# Antibody Fv design against a DUF3343 domain-containing protein

Our target is a DUF3343 domain-containing protein from Candidatus Stercoripulliclostridium.

Target sequence: MNYLAPFKSRSEAFRLSRALNERHIASAIVNTPRSLGVSCGLTVVFDSSRLELVKELVSQLNLVSSQGIFRK

Starting Fv, numbered sequentially along each chain: VH: QVQLQQWGAGLLKPSETLSLTCAVYGVSISGYLWYWIRQPPGKGLEWIGEIYHNGITNYNPSLKSRVTISVDTSKNQFSLKLSSVTAADTAVYYCARELPAVPGVPADAIDIWGQGTMVTVSS VL: DIQMTQSPSSLSASVGDRVTITCRASQSISNFLNWYQQKPGKAPKLLIYAVKYLQSGVPSRFSGSGSGTDFTLTISSLQPEDFATYYCQQSDNYPWTFGQGTKLEIK

Folding the sequences together gives this model.
């Protein structure tokens, strides 16, 4: 798993994680790495094969605290 | 509905370890952020820390050296340990759950609170 | 740590009065500001999240406003059951911090 979706809001990170889990898609939650140069928060880690689905979920769930998507 | 029930020893001697448990009913502990907060008698609220079911924790720096929050997903419970207590740790201790995300409204508020456990550290 | 300062520390008001409680953050917290009500012997109860959104079951006489560093909780027409202590709380940065509280007494 080499893609990172940082969120300022912790509850939004968990909402994405729950949406992925409901679809039986593996993900992890970590503290946002300082190396990303974004706000303190939580980051959802997922596989590159899921990039387009994660983009769609961020939009559909209106996760407005998203700080982008980064490759590890 | 979601309910939190908490328990643990309410009277401690200095230097002992405070140990509290919070049982979660009505929802799985997995997928939510869980908190411990305390309130000294007649005083305001202090956030102790938080835990996610995979073991990620964040602690108040003022307590970090003495605090451990743990989760037991098989029992649907999470717990607080606070070592080397003094009279300054006398407080009501609350377990709590995050407010789940509302679309377009990031808040990270505290939605559900346990009933509270009064912990007194004898001097 | 982000310091949260409430004003006033206490006040007395009559049923039907408009009551305003302010909260100031030591730095910008954007809209990560929440309000809680606590009655004696009870756990706090979430009233308002993200500055202005009422939690389910909270009466519409409660409202919130503000942004950045300055925030206000308003009770438009005070009721006897509104006797409580009110806390603001920031969730912008760790550690989460609360204001010192505002004790509301009803005449």
């Amino acid at each position: 798993m080499n893609y990172l979706a940082p969120f300022k809001s912790r509850s939004e990170a968990f909402r994405l994680s729950r949406a992925l889990n409901e679809r039986h898609i593996a993900s992890a939650i970590v503290n946002t790495p300082r190396s990303l140069g974004v706000s303190c928060g939580l980051t959802v880690v997922f596989d590159s094969s899921r990039l387009e689905l994660v983009k769609e979920l961020v939009s559909q769930l209106n996760l407005v605290s998203s700080q982008g998507i980064f490759r590890k | 509905q979601v309910q939190l029930q908490q328990w643990g020893a309410g009277l401690l001697k200095p230097s002992e370890t405070l140990s509290l448990t919070c049982a979660v009913y009505g929802v799985s502990i997995s997928g939510y952020l869980w908190y411990w907060i305390r309130q000294p008698p007649g005083k305001g609220l202090e956030w102790i820390g938080e835990i996610y079911h995979n073991g990620i924790t964040n602690y108040n720096p003022s307590l970090k050296s003495r605090v451990t929050i743990s989760v037991d997903t098989s029992k649907n419970q999470f717990s607080l340990k606070l070592s080397s207590v003094t009279a300054a740790d006398t407080a009501v201790y609350y377990c709590a759950r995050e407010l789940p995300a509302v679309p377009g409204v990031p808040a990270d508020a505290i939605d559900i609170w346990g009933q509270g456990t009064m912990v007194t550290v004898s001097s | 740590d982000i310091q949260m300062t409430q004003s006033p520390s206490s006040l007395s008001a009559s049923v039907g009065d408009r009551v305003t409680i302010t909260c100031r953050a030591s730095q910008s917290i954007s809209n990560f500001l929440n309000w809680y009500q606590q009655k004696p012997g009870k756990a706090p109860k979430l009233l308002i999240y993200a500055v202005k959104y009422l939690q389910s079951g909270v009466p519409s006489r409660f409202s919130g406003s503000g942004s950045g560093t300055d925030f206000t909780l308003t009770i438009s027409s005070l009721q006897p059951e509104d006797f409580a202590t009110y806390y603001c709380q920031q969730s912008d940065n760790y550690p989460w911090t609360f204001g010192q509280g505002t004790k509301l007494e009803i005449k």

Every structure and binding outcome here comes from computation, and none has been measured.

## The heavy-chain loops and the target helix

We begin with heavy-chain p.Leu33Val and light-chain p.Asp92Gln. The predicted outcome is a large loss of affinity. In the parent, our best design so far, Leu33 in CDR-H1 rests against the target's helical Arg10 and Phe14, while Asp92 in CDR-L3 forms a salt bridge and a backbone hydrogen bond with target Lys8. Valine shortens the reach and glutamine removes the charge. Either could matter, but the variant has no reliable pose to inspect.

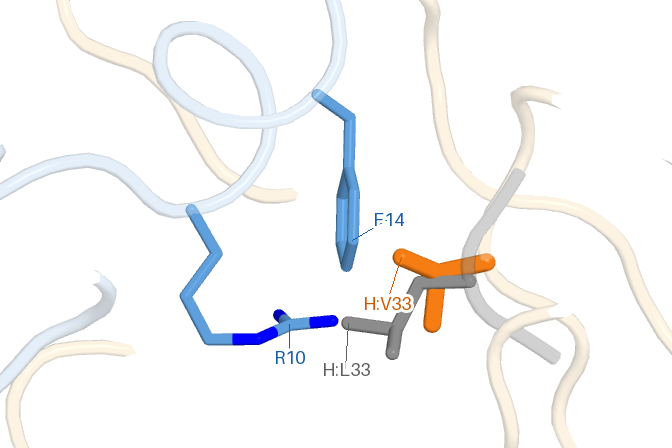
Heavy-chain p.Leu33Val beside target Arg10 and Phe14, with the old side chain gray, the new one orange and the target's residues blue. Dashes in these pictures mark polar contacts in a single prediction; some don't hold up in repeat predictions, and the text doesn't count them.

After heavy-chain p.Ala101Gly and p.Pro106Glu, both in CDR-H3, the antibody is expected to bind more loosely. Ala101 lies against target Ser11 and Glu12, whereas glycine only grazes Ser11 and Arg15. Glu106 keeps proline's contacts with target Val64 and Ser65. Nearby, heavy-chain Asp108 loses a hydrogen bond to target Ser11, although heavy-chain Ala107 gains one. Both mutations free the backbone, which may unsettle the loop, but we cannot separate their effects.

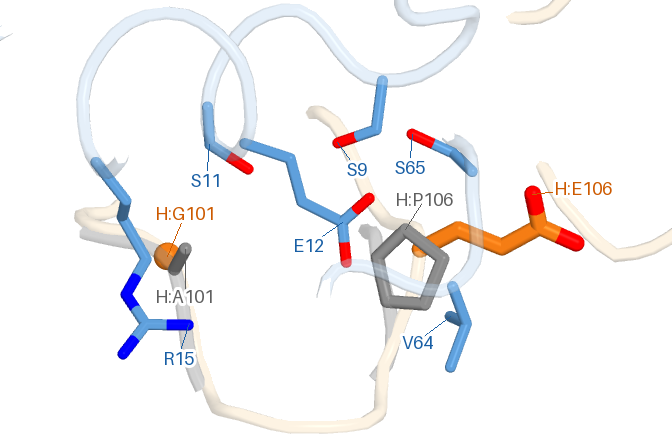
Heavy-chain p.Pro106Glu and p.Ala101Gly, with target Ser11, Glu12, Arg15, Val64 and Ser65.

The design with heavy-chain p.Gly31Val, p.Leu33Trp and p.Asp108Trp is predicted to bind far less strongly than the parent. Look at what Asp108 does in CDR-H3: it hydrogen-bonds to target Ser9 and Ser11 and to the backbone of Arg10 and Ser11, and pairs with the charge of Arg10. A carboxylate suits the start of a helix, where backbone amides need partners, and tryptophan cannot fill that role. Still, the variant yields no dependable pose, so crowding at the CDR-H1 positions remains possible too.

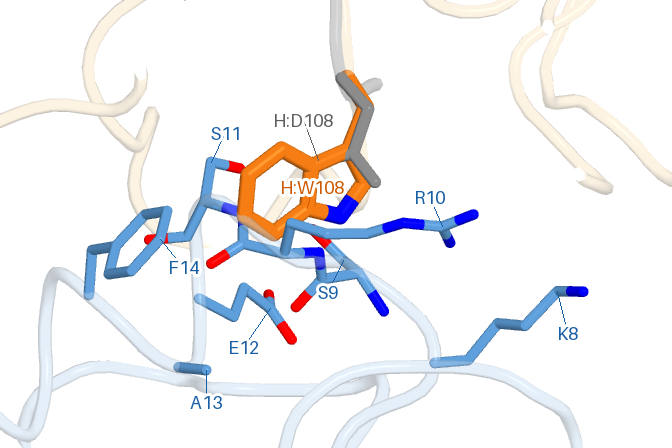
Heavy-chain p.Asp108Trp laid onto the parent's pose, near target Ser9, Arg10 and Ser11.

Next come heavy-chain p.Gly104Ala, p.Pro106Phe and p.Asp108Tyr. The predicted outcome is a steep drop in affinity. In the parent, Gly104 makes a backbone-to-backbone hydrogen bond with target Asn62, and Pro106 sits on the same target loop. The new side chains are all larger, and the Asp108 carboxylate is gone again. That is a plausible cause, though the model cannot place this variant with confidence.

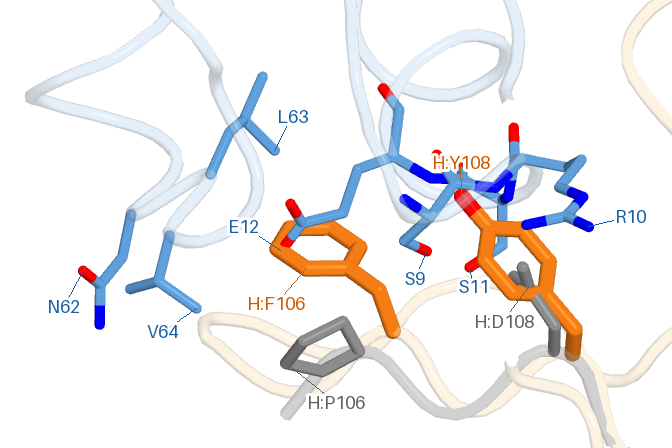
Heavy-chain p.Asp108Tyr and p.Pro106Phe laid onto the parent's pose, with target Ser9, Arg10, Ser11 and Val64.

With heavy-chain p.Gly31Trp, p.Leu33Val and p.Glu98Gln, the antibody is expected to bind much more loosely. The parent's Gly31 hydrogen-bonds through its backbone to target Arg18, and Glu98 in CDR-H3 lies against target Ser11 and Phe14. No trustworthy pose emerges. Valine at 33 recurs from the opening design, which raises suspicion, but the added bulk or lost charge could also contribute.

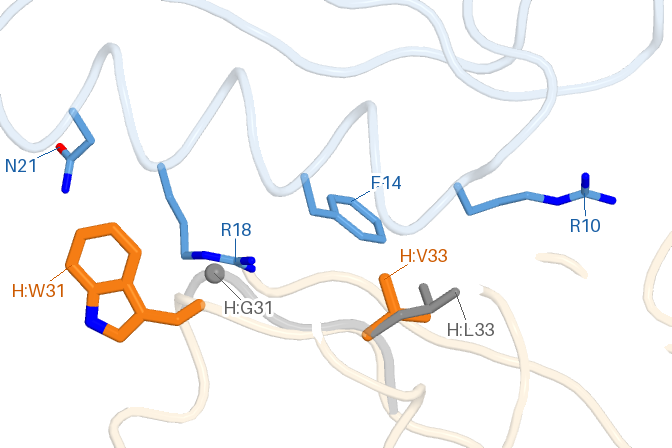
Heavy-chain p.Gly31Trp and p.Leu33Val laid onto the parent's pose, with target Arg10, Phe14, Arg18 and Asn21.

The design carrying heavy-chain p.Gly31Leu alone is predicted to bind more strongly than the parent. Leucine keeps the backbone hydrogen bond to target Arg18 and adds side-chain packing against it. Heavy-chain Tyr32 now also rests on that arginine, and heavy-chain Glu98 forms a salt bridge with it. Arginine has a long hydrocarbon stem, and covering it probably helps. The earlier valine and tryptophan came with other mutations, so we cannot rank them against leucine. This design becomes the parent.

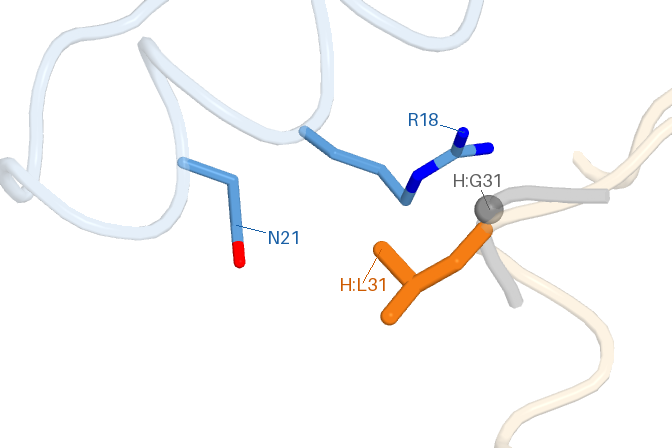
Heavy-chain p.Gly31Leu with target Arg18 and Asn21.

## Around target Arg10 and Arg18

Now consider light-chain p.Trp96Tyr, in CDR-L3. The expected outcome is a loss of affinity. Both rings lie against target Arg10, but in the variant heavy-chain Ala101 loses touch with target Arg15. Perhaps the broader indole supports the arginine and the neighboring CDR-H3 better, though the contacts explain little. We keep tryptophan.

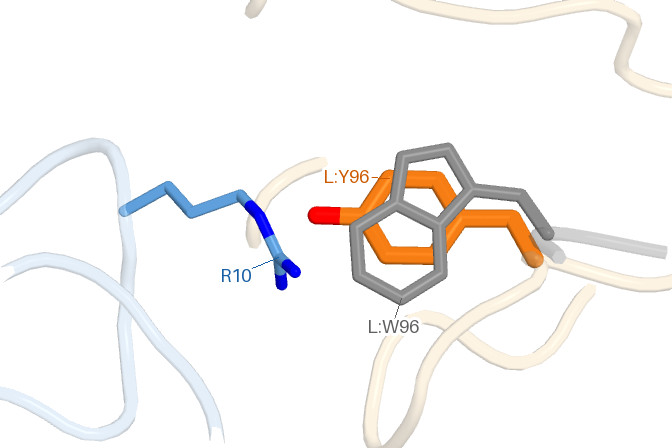
Light-chain p.Trp96Tyr with target Arg10.

After heavy-chain p.Tyr32Leu and p.Leu33Phe, the modelled binding is far looser. These mutations take away the ring lying on target Arg18 and put a ring where leucine meets target Arg10 and Phe14. The site at 33 may be too snug for it, but the pose is too uncertain to tell.

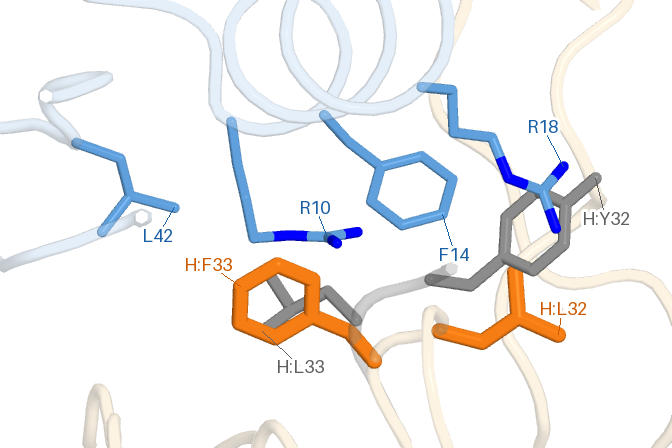
Heavy-chain p.Leu33Phe and p.Tyr32Leu, with target Arg10, Phe14, Arg18 and Leu42.

Combining heavy-chain p.Leu33Ile and p.Pro100Tyr with light-chain p.Asn93Trp gives a design predicted to bind much less strongly than the parent. Pro100 in CDR-H3 only brushes target Ser11 and Arg18, and Asn93 in CDR-L3 only brushes target Lys8 and Cys40. Such light contact need not mean there is room for a large ring, and isoleucine moves the branch at 33 closer to the backbone. Without a credible pose, these remain guesses.

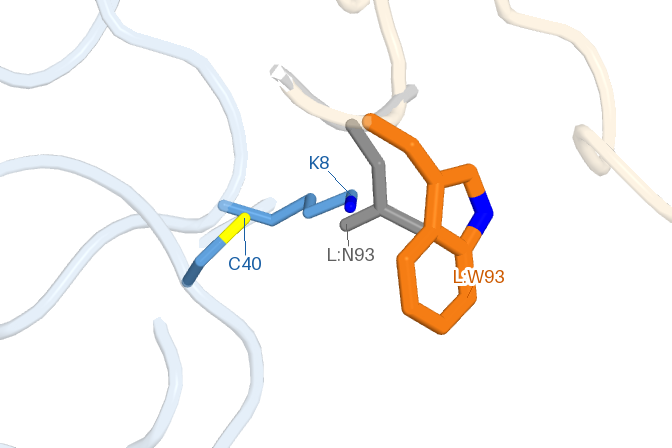
Light-chain p.Asn93Trp laid onto the parent's pose, near target Lys8 and Cys40.

Take heavy-chain p.Ala101Asp by itself. The computed outcome is a large loss of affinity. Alanine nestles against target Ser11, Glu12 and Arg15. Aspartate still touches Ser11 and Arg15, but brings its negative charge close to Glu12. Farther away, heavy-chain Leu31 and Tyr32 lose their packing on target Arg18, and heavy-chain Glu98 loses its salt bridge. The likely explanation is repulsion that shifts the fit along the helix, despite the positive arginine nearby.

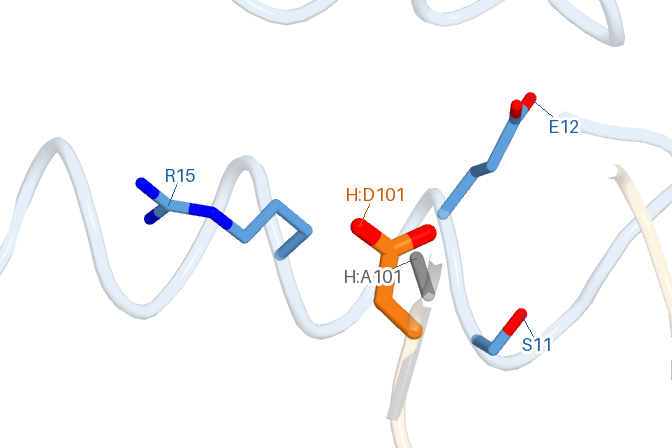
Heavy-chain p.Ala101Asp with target Ser11, Glu12 and Arg15.

With heavy-chain p.Tyr32Phe and light-chain p.Tyr94Leu, the antibody is predicted to bind more tightly. Phe32 still lies on target Arg18. Leu94, in CDR-L3, still lies on target Arg10 but gives up tyrosine's hydrogen bond. Elsewhere, heavy-chain Ile56 gains packing on target Ile29 and heavy-chain Ala107 gains a backbone hydrogen bond to target Ser11, while heavy-chain Asn54 loses its bond to the Ile29 backbone. Neither hydroxyl seems essential, though we cannot say which mutation brings the gain. Both pass into the new parent.

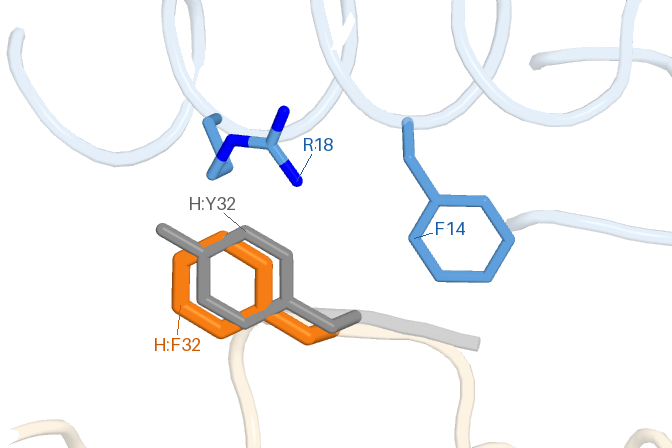
Heavy-chain p.Tyr32Phe with target Phe14 and Arg18.

## CDR-H3 and the target's Asn62 loop

The design with heavy-chain p.Leu31Met, p.Leu33Asn and p.Gly104Asp is predicted to bind far less strongly than the parent. The parent's Leu31 covers target Arg18 and Asn21, and methionine is a modest change there. Asparagine, however, puts a polar group against target Phe14, and aspartate adds bulk and charge where the backbone bonds to target Asn62. Either could be costly, but no convincing pose is available to decide.

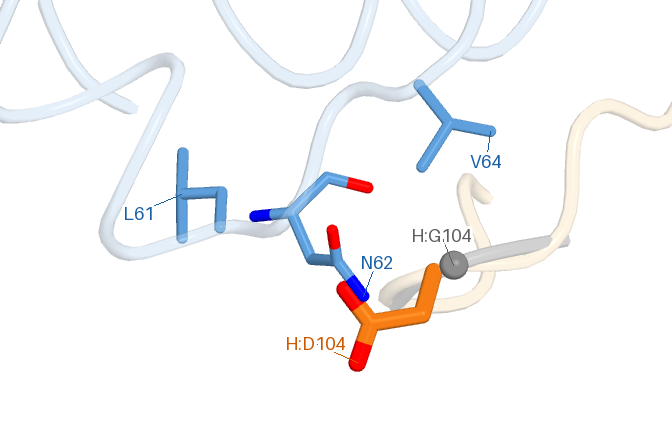
Heavy-chain p.Gly104Asp laid onto the parent's pose, with target Leu61, Asn62 and Val64.

Now we take heavy-chain p.Glu98Leu, p.Leu99Ser and p.Ala101Gly together. The predicted outcome is a gain of affinity. Position 98 trades its salt bridge with target Arg18 and its contact with Phe14 for packing on Arg10 and Ser11. Position 99 scarcely meets the target before or after. Gly101 gives up alanine's packing, but its backbone and that of heavy-chain Pro100 now hydrogen-bond to target Arg15, suggesting that the loop has resettled against the helix. Remember that the same glycine accompanied weaker predicted binding alongside Glu106, so the credit belongs to the combination. All three mutations carry forward.

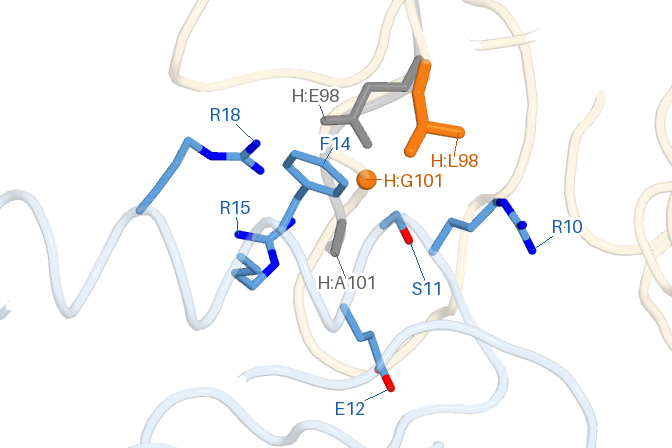
Heavy-chain p.Glu98Leu and p.Ala101Gly, with target Arg10, Ser11, Phe14, Arg15 and Arg18.

After heavy-chain p.Pro106His, the antibody is expected to bind about as before. In this parent, proline touches target Ser9, Glu12 and Val64, while histidine keeps only Ser9. The lost packing apparently contributes little, and the parent stays.

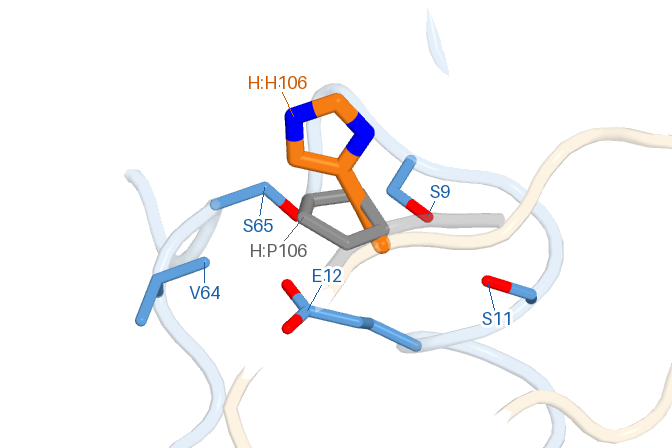
Heavy-chain p.Pro106His with target Ser9, Glu12 and Val64.

The heavy-chain p.Pro106Asn design is predicted to bind about as strongly as the parent. Asn106 makes a backbone hydrogen bond to target Ser9 and lies against Val64 and Ser65. Meanwhile, heavy-chain Ala107 loses its bond to target Ser11, and light-chain Phe32 loses contact with target Ser9. The gains and losses may cancel, and proline remains.

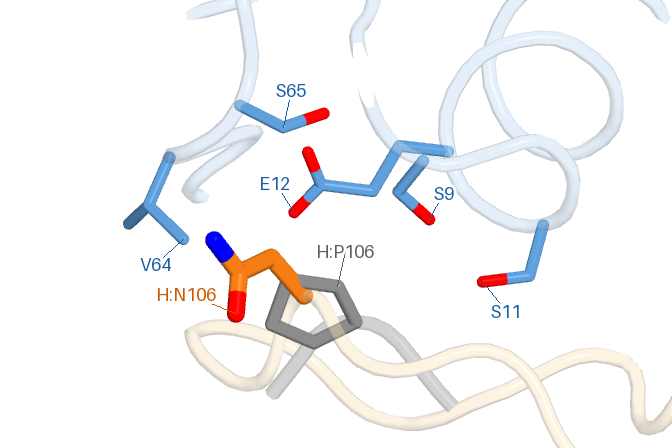
Heavy-chain p.Pro106Asn with target Ser9, Val64 and Ser65.

## The whole interface

The best design carries heavy-chain p.Gly31Leu, p.Tyr32Phe, p.Glu98Leu, p.Leu99Ser and p.Ala101Gly, plus light-chain p.Tyr94Leu. It is predicted to bind far more strongly than the starting Fv, and its interface is modelled with confidence.

Final sequence: VH: QVQLQQWGAGLLKPSETLSLTCAVYGVSISLFLWYWIRQPPGKGLEWIGEIYHNGITNYNPSLKSRVTISVDTSKNQFSLKLSSVTAADTAVYYCARLSPGVPGVPADAIDIWGQGTMVTVSS VL: DIQMTQSPSSLSASVGDRVTITCRASQSISNFLNWYQQKPGKAPKLLIYAVKYLQSGVPSRFSGSGSGTDFTLTISSLQPEDFATYYCQQSDNLPWTFGQGTKLEIK

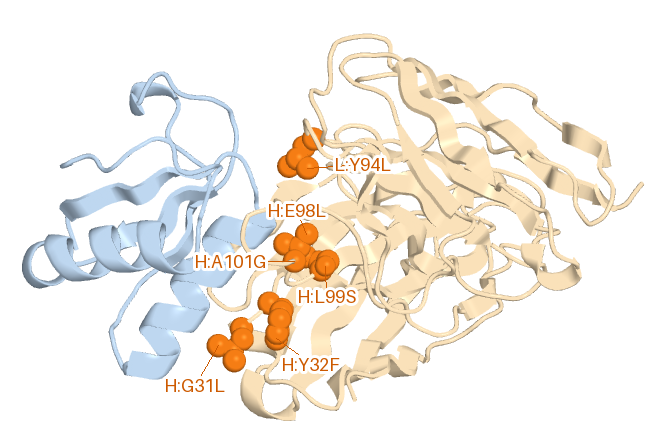
The whole final complex, with the target pale blue, the antibody pale orange and the side chains that differ from the start as orange spheres.

So what does this target want? The predictions favor nonpolar cover for its helical arginines: heavy-chain Leu31 and Phe32 on Arg18, and heavy-chain Leu98 and light-chain Leu94 on Arg10. Of these, only leucine at 31 is tested alone. They also favor tryptophan over tyrosine at light-chain 96, and a small, uncharged residue at heavy-chain 101, where the backbone can meet target Arg15.

The favored designs keep acids at heavy-chain Asp108, by target Ser9 to Ser11, and light-chain Asp92, by target Lys8. In the final model, heavy-chain Glu50 also pairs with target Arg10. Heavy-chain Gly104 holds the target's Asn62 backbone, and heavy-chain Tyr52, Ile56 and Asn58, never mutated here, meet the target strand from Ile29 to Asn31. Heavy-chain 106 is more forgiving, accepting histidine or asparagine.

Above all, the predictions argue against an acid at heavy-chain 101, next to target Glu12. They also counsel keeping heavy-chain Leu33, Gly104 and Asp108: every design that replaces one is predicted to bind far more weakly, although always with other mutations alongside.